Substitutions in a nanobody directed at a shufflon-specific DNA recombinase

The site on this recombinase, from the Agrobacterium tumefaciens complex, posed a problem of mixed chemistry. Its helices and loops set nonpolar side chains, which favor burial, beside charged and polar groups, which are costly to take out of water. All structures and binding outcomes here were computed with a model, and none was measured experimentally.

Target sequence: MLRRHELAYRTMIGLSQQDIASFRDKRLQSVAPSTTVRELASLSHVVEVAIRDWGLPLAKNVAKMVRRPVIREEPSSCTR

Starting nanobody: QVQLVESGGGLVQPRGSLRLSCAASGFTDMILLMSWYRQAPGKEREMVSTILIPLNITNYSDSVKGRFTISRDNAKNTVYLHMNSLKPEDTAVYYCNAMSEGESPWGQGTQVTVSS

Predicted structure:
């Protein structure tokens, strides 16, 4: 039997690296890698606030532990 | 122009219930987090509940766990705070906050008063 859906409404105590990686992979289907990197940075900040300020009992900020997608820079169009 | 509009506050008896709404508009980036905070007279603003929008992952302060539920409408940029078993100490102005990459605005607040 496959695992039940975990992402309907789950508590932040259960937040895992896998949750963050799944978010990254889903976003890459819709946005550029550079956008996903910025979103992951913002999400990492949110998790940090939760740990520090709201007392979330996570030992580490799991959003910081997820591998970022590779950003392919387009050739510069700026001639300035 | 980004805006958050809270609604649903009011006067309620102890052990009563209310549902607050926060409607977000004008965001050009994905909203990552929507939160409810409250501020009682003479106190600092405190977190009540939050939801990580892309993940549907929630968190609650200890003072409201089991009594309040945050939810969202997937078809709208709207979150709700379902408040049950209300106590006089829940009396406060409730504020909505939304965080996107570039914006983290607050609403103007909605008053919740639980009669003593």
């Amino acid at each position: 039997m496959l695992r039940r859906h975990e992402l309907a409404y789950r508590t932040m105590i259960g937040l895992s690296q896998q949750d963050i990686a799944s978010f990254r992979d889903k976003r890459l289907q819709s946005v550029a890698p550079s956008t996903t990197v910025r979103e992951l940075a913002s999400l990492s900040h949110v998790v940090e606030v939760a740990i520090r300020d709201w007392g979330l009992p996570l030992a580490k900020n799991v959003a910081k532990m997820v591998r970022r997608p590779v950003i392919r820079e387009e050739p510069s169009s700026c001639t300035r | 122009q980004v805006q958050l509009v809270e609604s649903g506050g009011g006067l309620v008896q102890p052990r009563g219930s209310l549902r607050l709404s926060c409607a977000a508009s004008g965001f050009t980036d994905m909203i990552l987090l929507m939160s409810w905070y409250r501020q009682a007279p003479g106190k600092e603003r405190e977190m009540v509940s939050t939801i990580l929008i892309p993940l549907n992952i929630t968190n609650y302060s200890d003072s409201v766990k089991g009594r309040f539920t945050i939810s969202r409408d997937n078809a709208k940029n709207t979150v709700y705070l379902h408040m049950n078993s209300l106590k006089p100490e829940d009396t406060a102005v409730y504020y909505c906050n939304a965080m996107s990459e570039g914006e983290s605005p607050w609403g103007q607040g909605t008053q919740v008063t639980v009669s003593s």

Numbering ran sequentially along each chain, without an antibody scheme. Initially, the binder's CDR2 lay along the target loop from Tyr9 to Met12 and reached target Phe23, while CDR1 and CDR3 met the helices. Each step altered the best design so far, the incumbent, and was compared with it. Substitutions were carried forward only where stated.

1. Leu33 to Val in CDR1, with Met99 to Ile in CDR3, was predicted to impair binding. Both original residues rested on target Val46, and the variant could not be placed reliably. Shorter, β-branched side chains may have fitted that spot poorly.

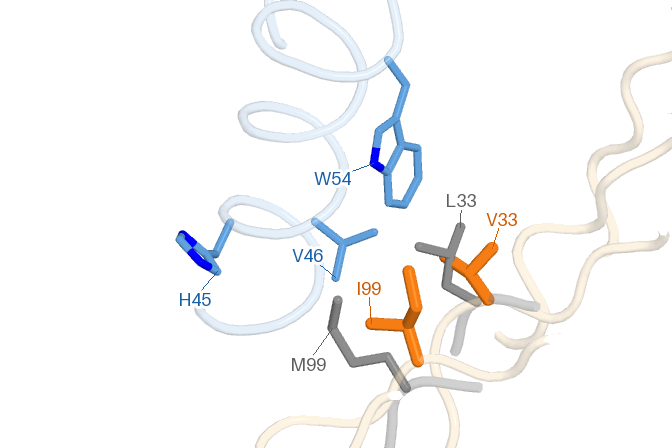
Leu33 to Val and Met99 to Ile near target His45, Val46 and Trp54, with old side chains gray, new ones orange and target residues blue. In every panel, a dashed line is a polar contact in that particular model; the discussion ignores those that don't recur across predictions.

2. Thr58 to Ile in CDR2, with Glu101 to Tyr in CDR3, was predicted to improve binding, and this variant became the incumbent. Ile58 kept the packing on target Tyr9 and the backbone hydrogen bond to target Arg10, but not that to Met12. Tyr101 gave up glutamate's salt bridge to target Arg38, still lay against that arginine, and made a backbone hydrogen bond to target Ser42. Binder Asp29 took over the salt bridge, so a larger packing surface may have come at little electrostatic cost.

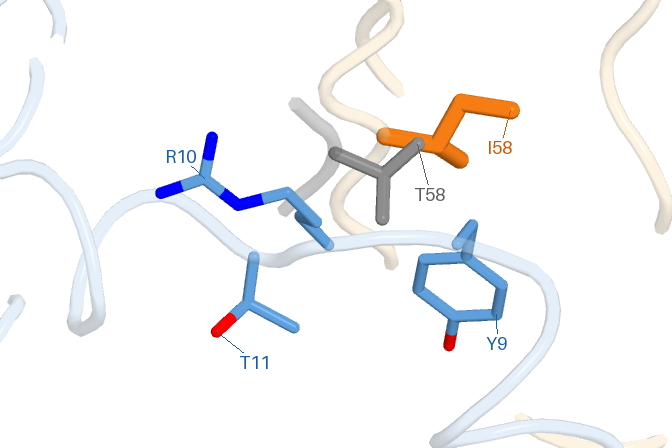
Thr58 to Ile beside target Tyr9, Arg10 and Thr11.

3. Asn56 to Asp in CDR2 was computed to be favorable and was carried forward. Both residues only grazed target Arg10. Attraction to that arginine was conceivable, but the contacts did not explain the gain.

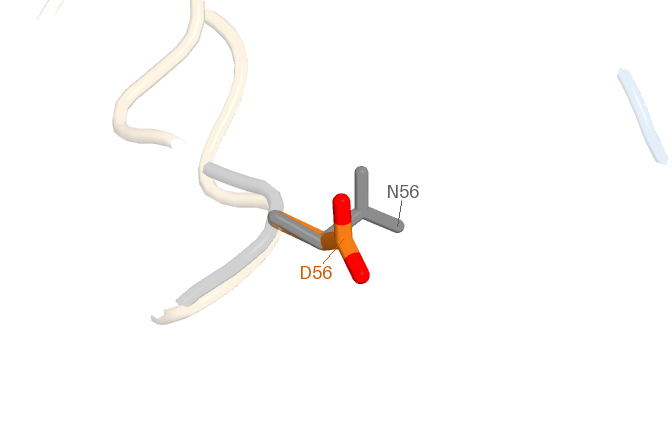
Asn56 to Asp, with no target residue near enough to be drawn.

4. Met30 to Ile in CDR1 left predicted binding about the same and was not kept. Methionine lay against target Phe23 and Arg27, whereas isoleucine met target Glu39, apparently an even trade.

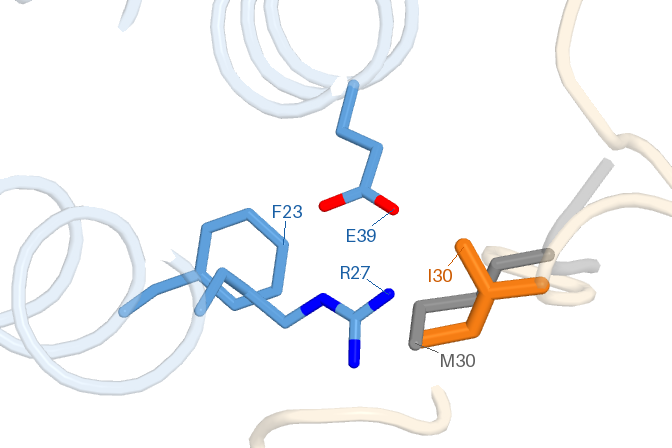
Met30 to Ile with target Phe23, Arg27 and Glu39.

5. With Ile57 to Thr in CDR2, the nanobody was predicted to bind far worse. Isoleucine had spanned target Arg10, Thr11, Met12 and Leu15, and the variant had no dependable pose. Threonine kept the branching, which suggested that nonpolar bulk was what mattered.

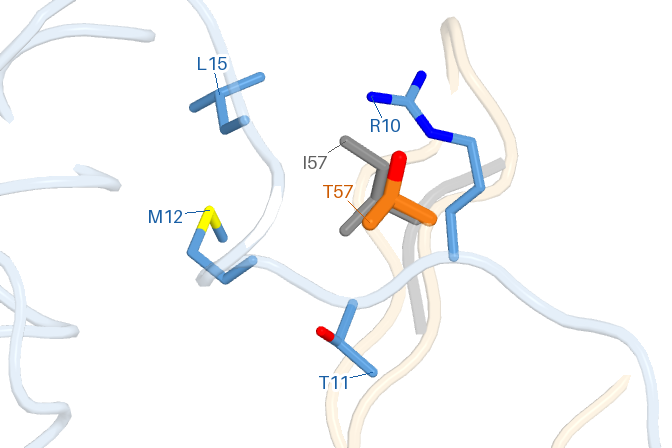
Ile57 to Thr, overlaid on the earlier pose, with target Arg10, Thr11, Met12 and Leu15.

6. Thr50 to Ile and Leu55 to Val, both in CDR2, were computed to be strongly unfavorable. Thr50 had packed against target Trp54, while Leu55 only brushed target Leu15, Asp19 and Phe23. Valine would probably reach even less of that patch, but the pose was uncertain and the two effects could not be separated.

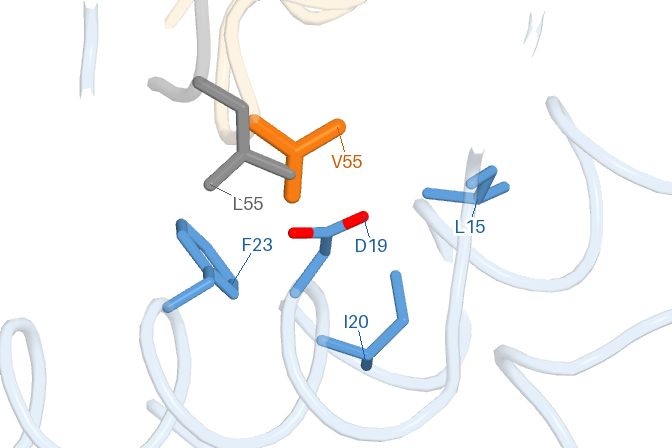
Leu55 to Val near target Leu15, Asp19, Ile20 and Phe23.

7. Pro54 to Tyr in CDR2 was predicted to impair binding greatly. Tyrosine retained target Phe23 and added Arg27, although binder Leu33 lost target Trp54. The added contact evidently did not compensate, perhaps because proline's ring had held the loop in shape.

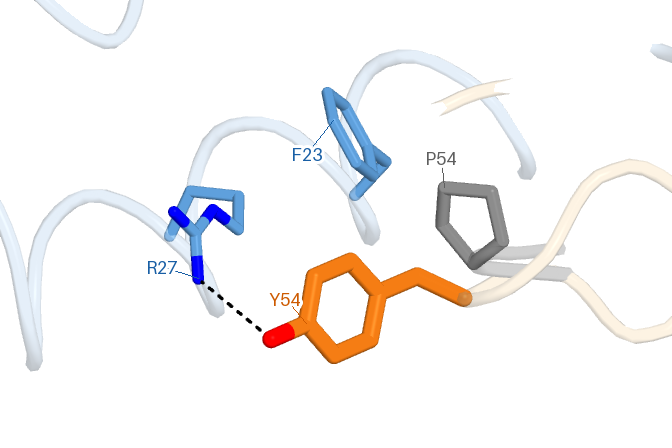
Pro54 to Tyr with target Phe23 and Arg27.

8. A variant combining Asp56 to Gly with Tyr101 to Glu was predicted to bind much worse, and its placement was unresolved. It removed the ring lying against target Arg38 and may have loosened CDR2 near target Arg10. Either could have been responsible.

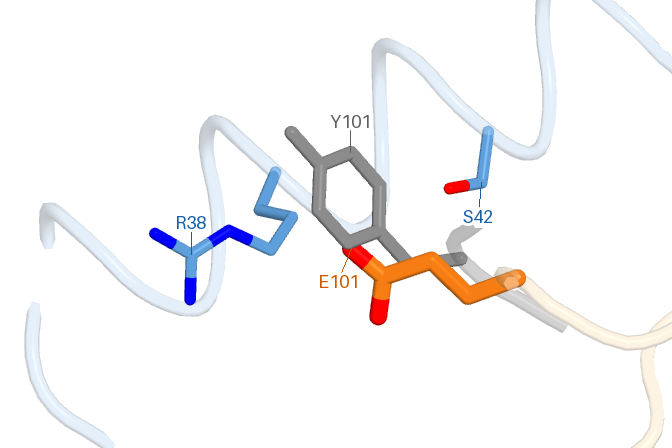
Tyr101 to Glu with target Arg38 and Ser42.

9. Leu33 to Met, with Asp56 to Met, was computed to be highly unfavorable. Leu33 had bridged target Val46 and Trp54, and Asp56 had offered a negative charge near target Arg10. With no reliable pose, neither loss could be singled out.

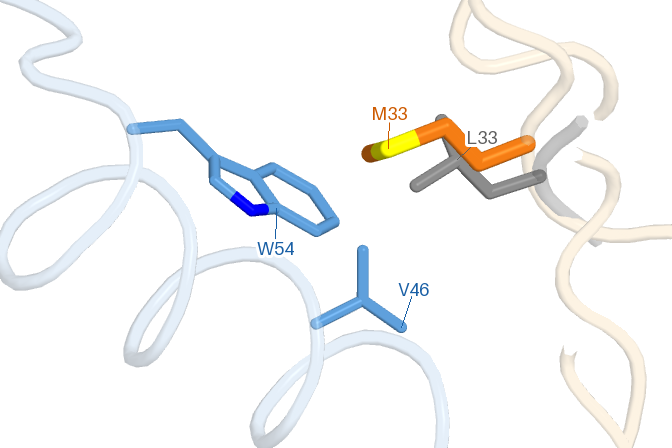
Leu33 to Met with target Val46 and Trp54.

10. Thr50 to Met and Asn59 to Ser, in CDR2, were predicted to impair binding severely. Met50 still met target Trp54, but Ser59 lost asparagine's contact with target Thr11 and its hydrogen bond to the Met12 backbone. The binder shifted, and its Ile57 and Ile58 lost packing along the target loop, a plausible cause of the decline.

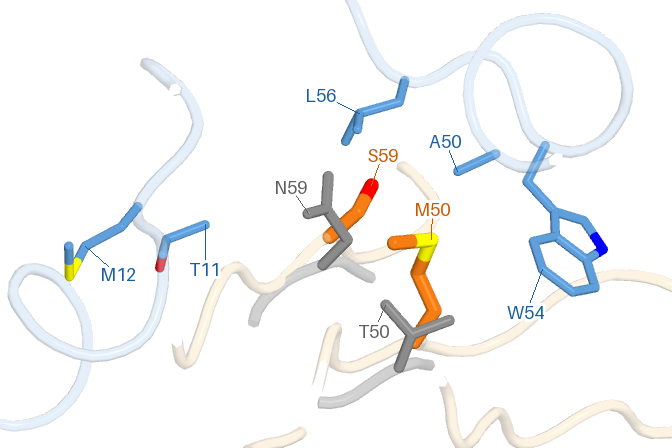
Thr50 to Met and Asn59 to Ser with target Thr11, Met12, Ala50, Trp54 and Leu56.

11. Pro54 to Tyr, paired with Tyr101 to Leu, gave a design predicted to bind worse. Tyr54 touched target Phe23, Lys26 and Arg27. Leu101 lay against target Arg38 and Glu39 without the hydrogen bond to Ser42, and binder Asp29 lost its salt bridge. Because Tyr54 alone had already been unfavorable, leucine could not be blamed.

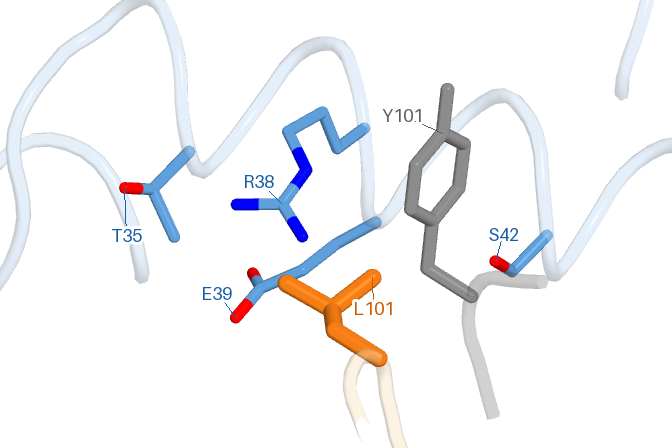
Tyr101 to Leu with target Thr35, Arg38, Glu39 and Ser42.

12. Tyr101 to Asp alone was computed to be very unfavorable. Aspartate formed a salt bridge with target Arg38, but binder Asp29 lost its own, and the hydrogen bond to target Ser42 disappeared. The ion pair had merely moved, and tyrosine's broad ring was probably worth more here than a second acid.

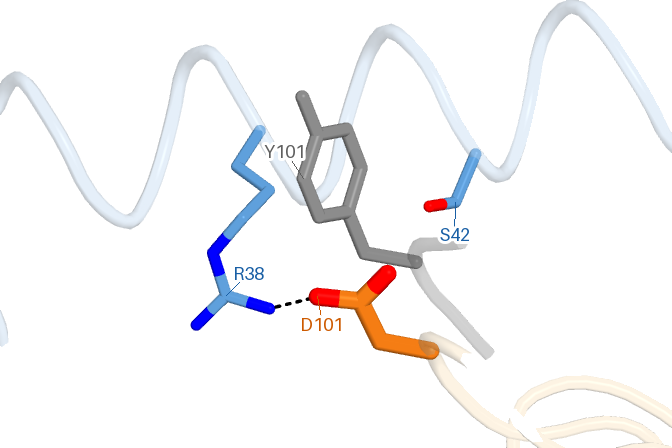
Tyr101 to Asp with target Arg38 and Ser42.

13. Met30 to Trp, with Thr50 to Ile, was predicted to bind far worse and yielded no trustworthy pose. The original residues had met target Phe23 and Arg27, and target Trp54, respectively. Added bulk might have crowded either site.

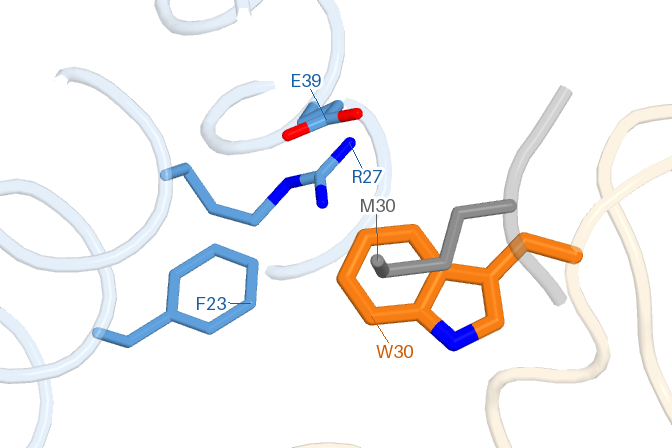
Met30 to Trp with target Phe23, Arg27 and Glu39.

14. The reversion Ile58 to Thr was predicted to impair binding substantially. Threonine kept target Tyr9 and added hydrogen bonds to the backbone of target Arg10 and Met12. However, binder Ile57 lost target Leu15, binder Asn59 lost its hydrogen bond, and binder Tyr60 left target Tyr9. Isoleucine thus had value of its own, probably by supporting the surrounding packing.

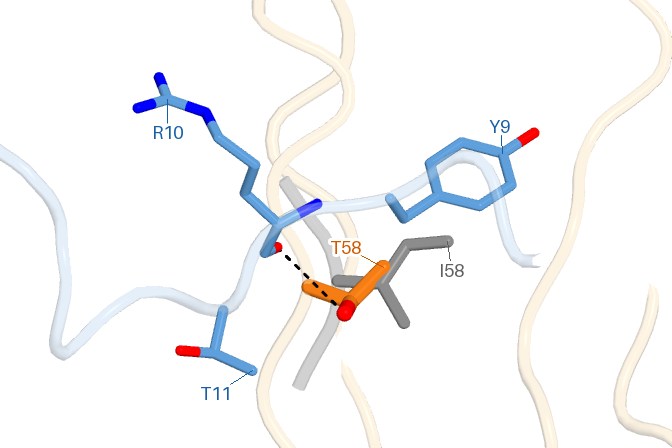
Ile58 to Thr beside target Tyr9, Arg10 and Thr11.

15. Leu52 to Thr and Leu55 to Ile, in CDR2, were together computed to be strongly unfavorable. Leu52 had sat against target Met12 and Leu43, nonpolar neighbors likely to suit a small polar residue poorly. The variant could not be placed with confidence, and the share due to Ile55 was unknown.

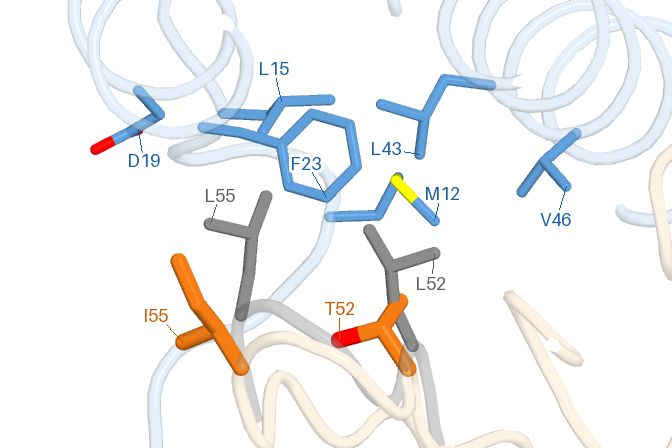
Leu52 to Thr and Leu55 to Ile, overlaid on the earlier pose, with target Met12, Leu15, Asp19, Phe23, Leu43 and Val46.

16. Leu55 to Phe, with Gly102 to Arg in CDR3, was predicted to improve binding, and the variant became the incumbent. Where leucine had made glancing contact, phenylalanine packed against target Leu15, Asp19, Ile20, Phe23 and Leu43. Position 102 had no stable target contact before or after. Binder Tyr101 gained target Thr35, while binder Asp29 lost its salt bridge. Filling a largely nonpolar pocket was the likeliest explanation, although neither substitution was tested alone.

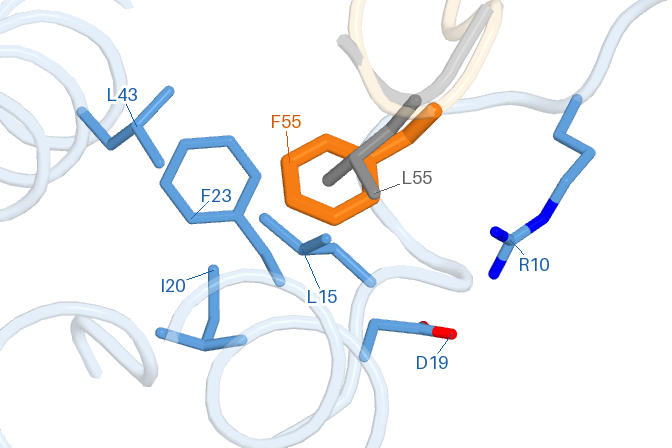
Leu55 to Phe among target Arg10, Leu15, Asp19, Ile20, Phe23 and Leu43.

17. With Thr50 to Val, the design was predicted to bind worse. Valine, similar in shape but lacking the hydroxyl, still met target Trp54, while binder Ile58 lost target Tyr9. The hydroxyl may have helped position CDR2, though no contact showed this directly.

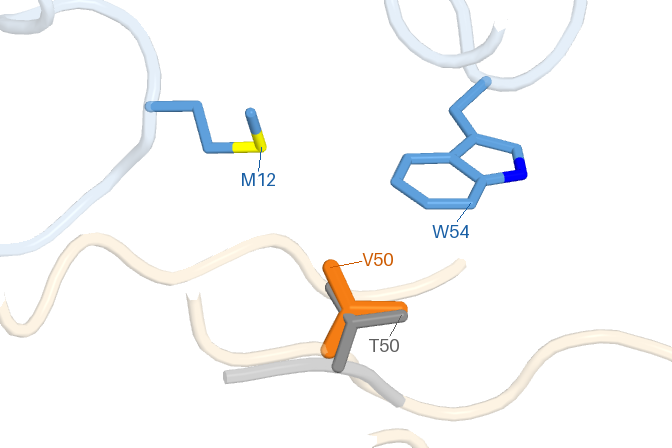
Thr50 to Val with target Met12 and Trp54.

18. Leu32 to Thr in CDR1, with Tyr101 to Leu, was computed to be highly unfavorable. Thr32 kept none of leucine's contacts with target Phe23, Glu39 and Leu43. Position 101 moved from target Thr35, Arg38 and Glu39 to Ala41, Ser42 and His45, and binder Phe55 lost target Asp19 and Ile20. The two smaller residues appeared to unseat the binder.

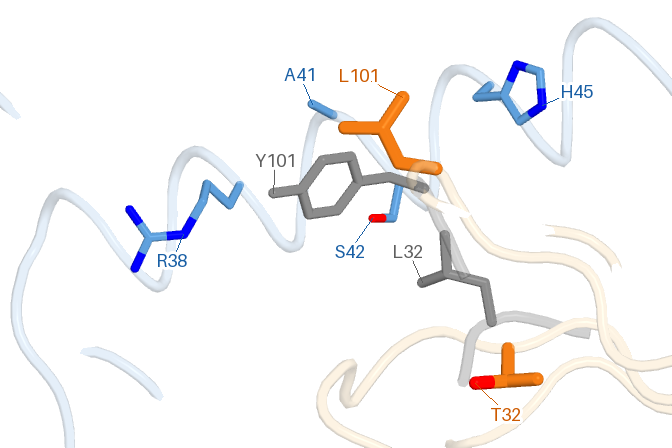
Leu32 to Thr and Tyr101 to Leu, with the old binder overlaid on the new pose, near target Arg38, Ala41, Ser42 and His45.

19. Met30 to Trp, with Phe55 to Gln, was predicted to impair binding greatly and left the pose undetermined. Both original residues had touched target Phe23. A polar amide would be expected to suit the pocket at target Leu15, Ile20 and Leu43 poorly, but Trp30 may also have contributed.

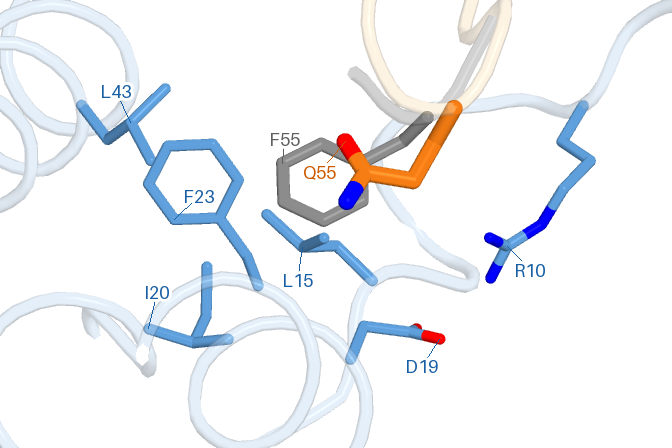
Phe55 to Gln, overlaid on the earlier pose, with target Arg10, Leu15, Asp19, Ile20, Phe23 and Leu43.

The best design came from step 16 and carried Phe55, Asp56, Ile58, Tyr101 and Arg102. It had a confidently modelled interface and was predicted to bind far better than the starting nanobody.

Final sequence: QVQLVESGGGLVQPRGSLRLSCAASGFTDMILLMSWYRQAPGKEREMVSTILIPFDIINYSDSVKGRFTISRDNAKNTVYLHMNSLKPEDTAVYYCNAMSYRESPWGQGTQVTVSS

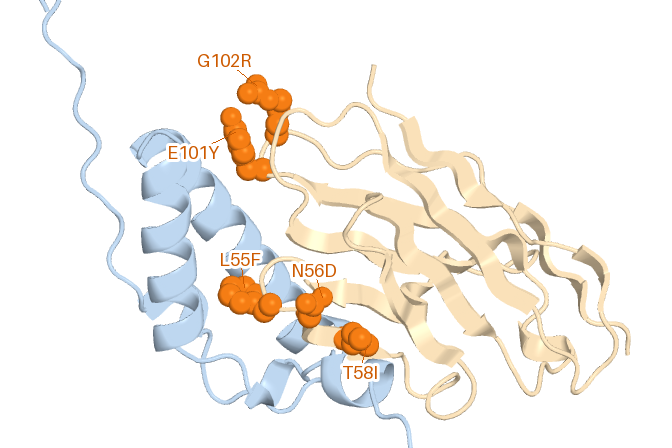
The final complex, with the target pale blue, the binder pale orange and side chains differing from the start as orange spheres.

Overall, the predictions favored an interface carried by close nonpolar packing, chiefly from CDR2. Binder Ile57 and Ile58 covered the target loop from Tyr9 to Leu15, with a backbone hydrogen bond to Arg10, and threonine was a poor replacement for either. Single substitutions also supported binder Pro54 against target Phe23, Thr50 against target Trp54, Tyr101 against target Arg38, and an acidic residue at 56. Paired substitutions suggested, less firmly, an aromatic ring at binder position 55 for the pocket at target Leu15, Ile20, Phe23 and Leu43, and leucines at 32, 33 and 52 against the nonpolar surface around target Leu43 and Val46. Binder position 30 accepted methionine or isoleucine.

The predictions argued against shrinking these nonpolar side chains or making them polar, and against replacing Pro54 with a bulky ring. They also disfavored trading packing for a hydrogen bond or salt bridge, even where the target offered a partner.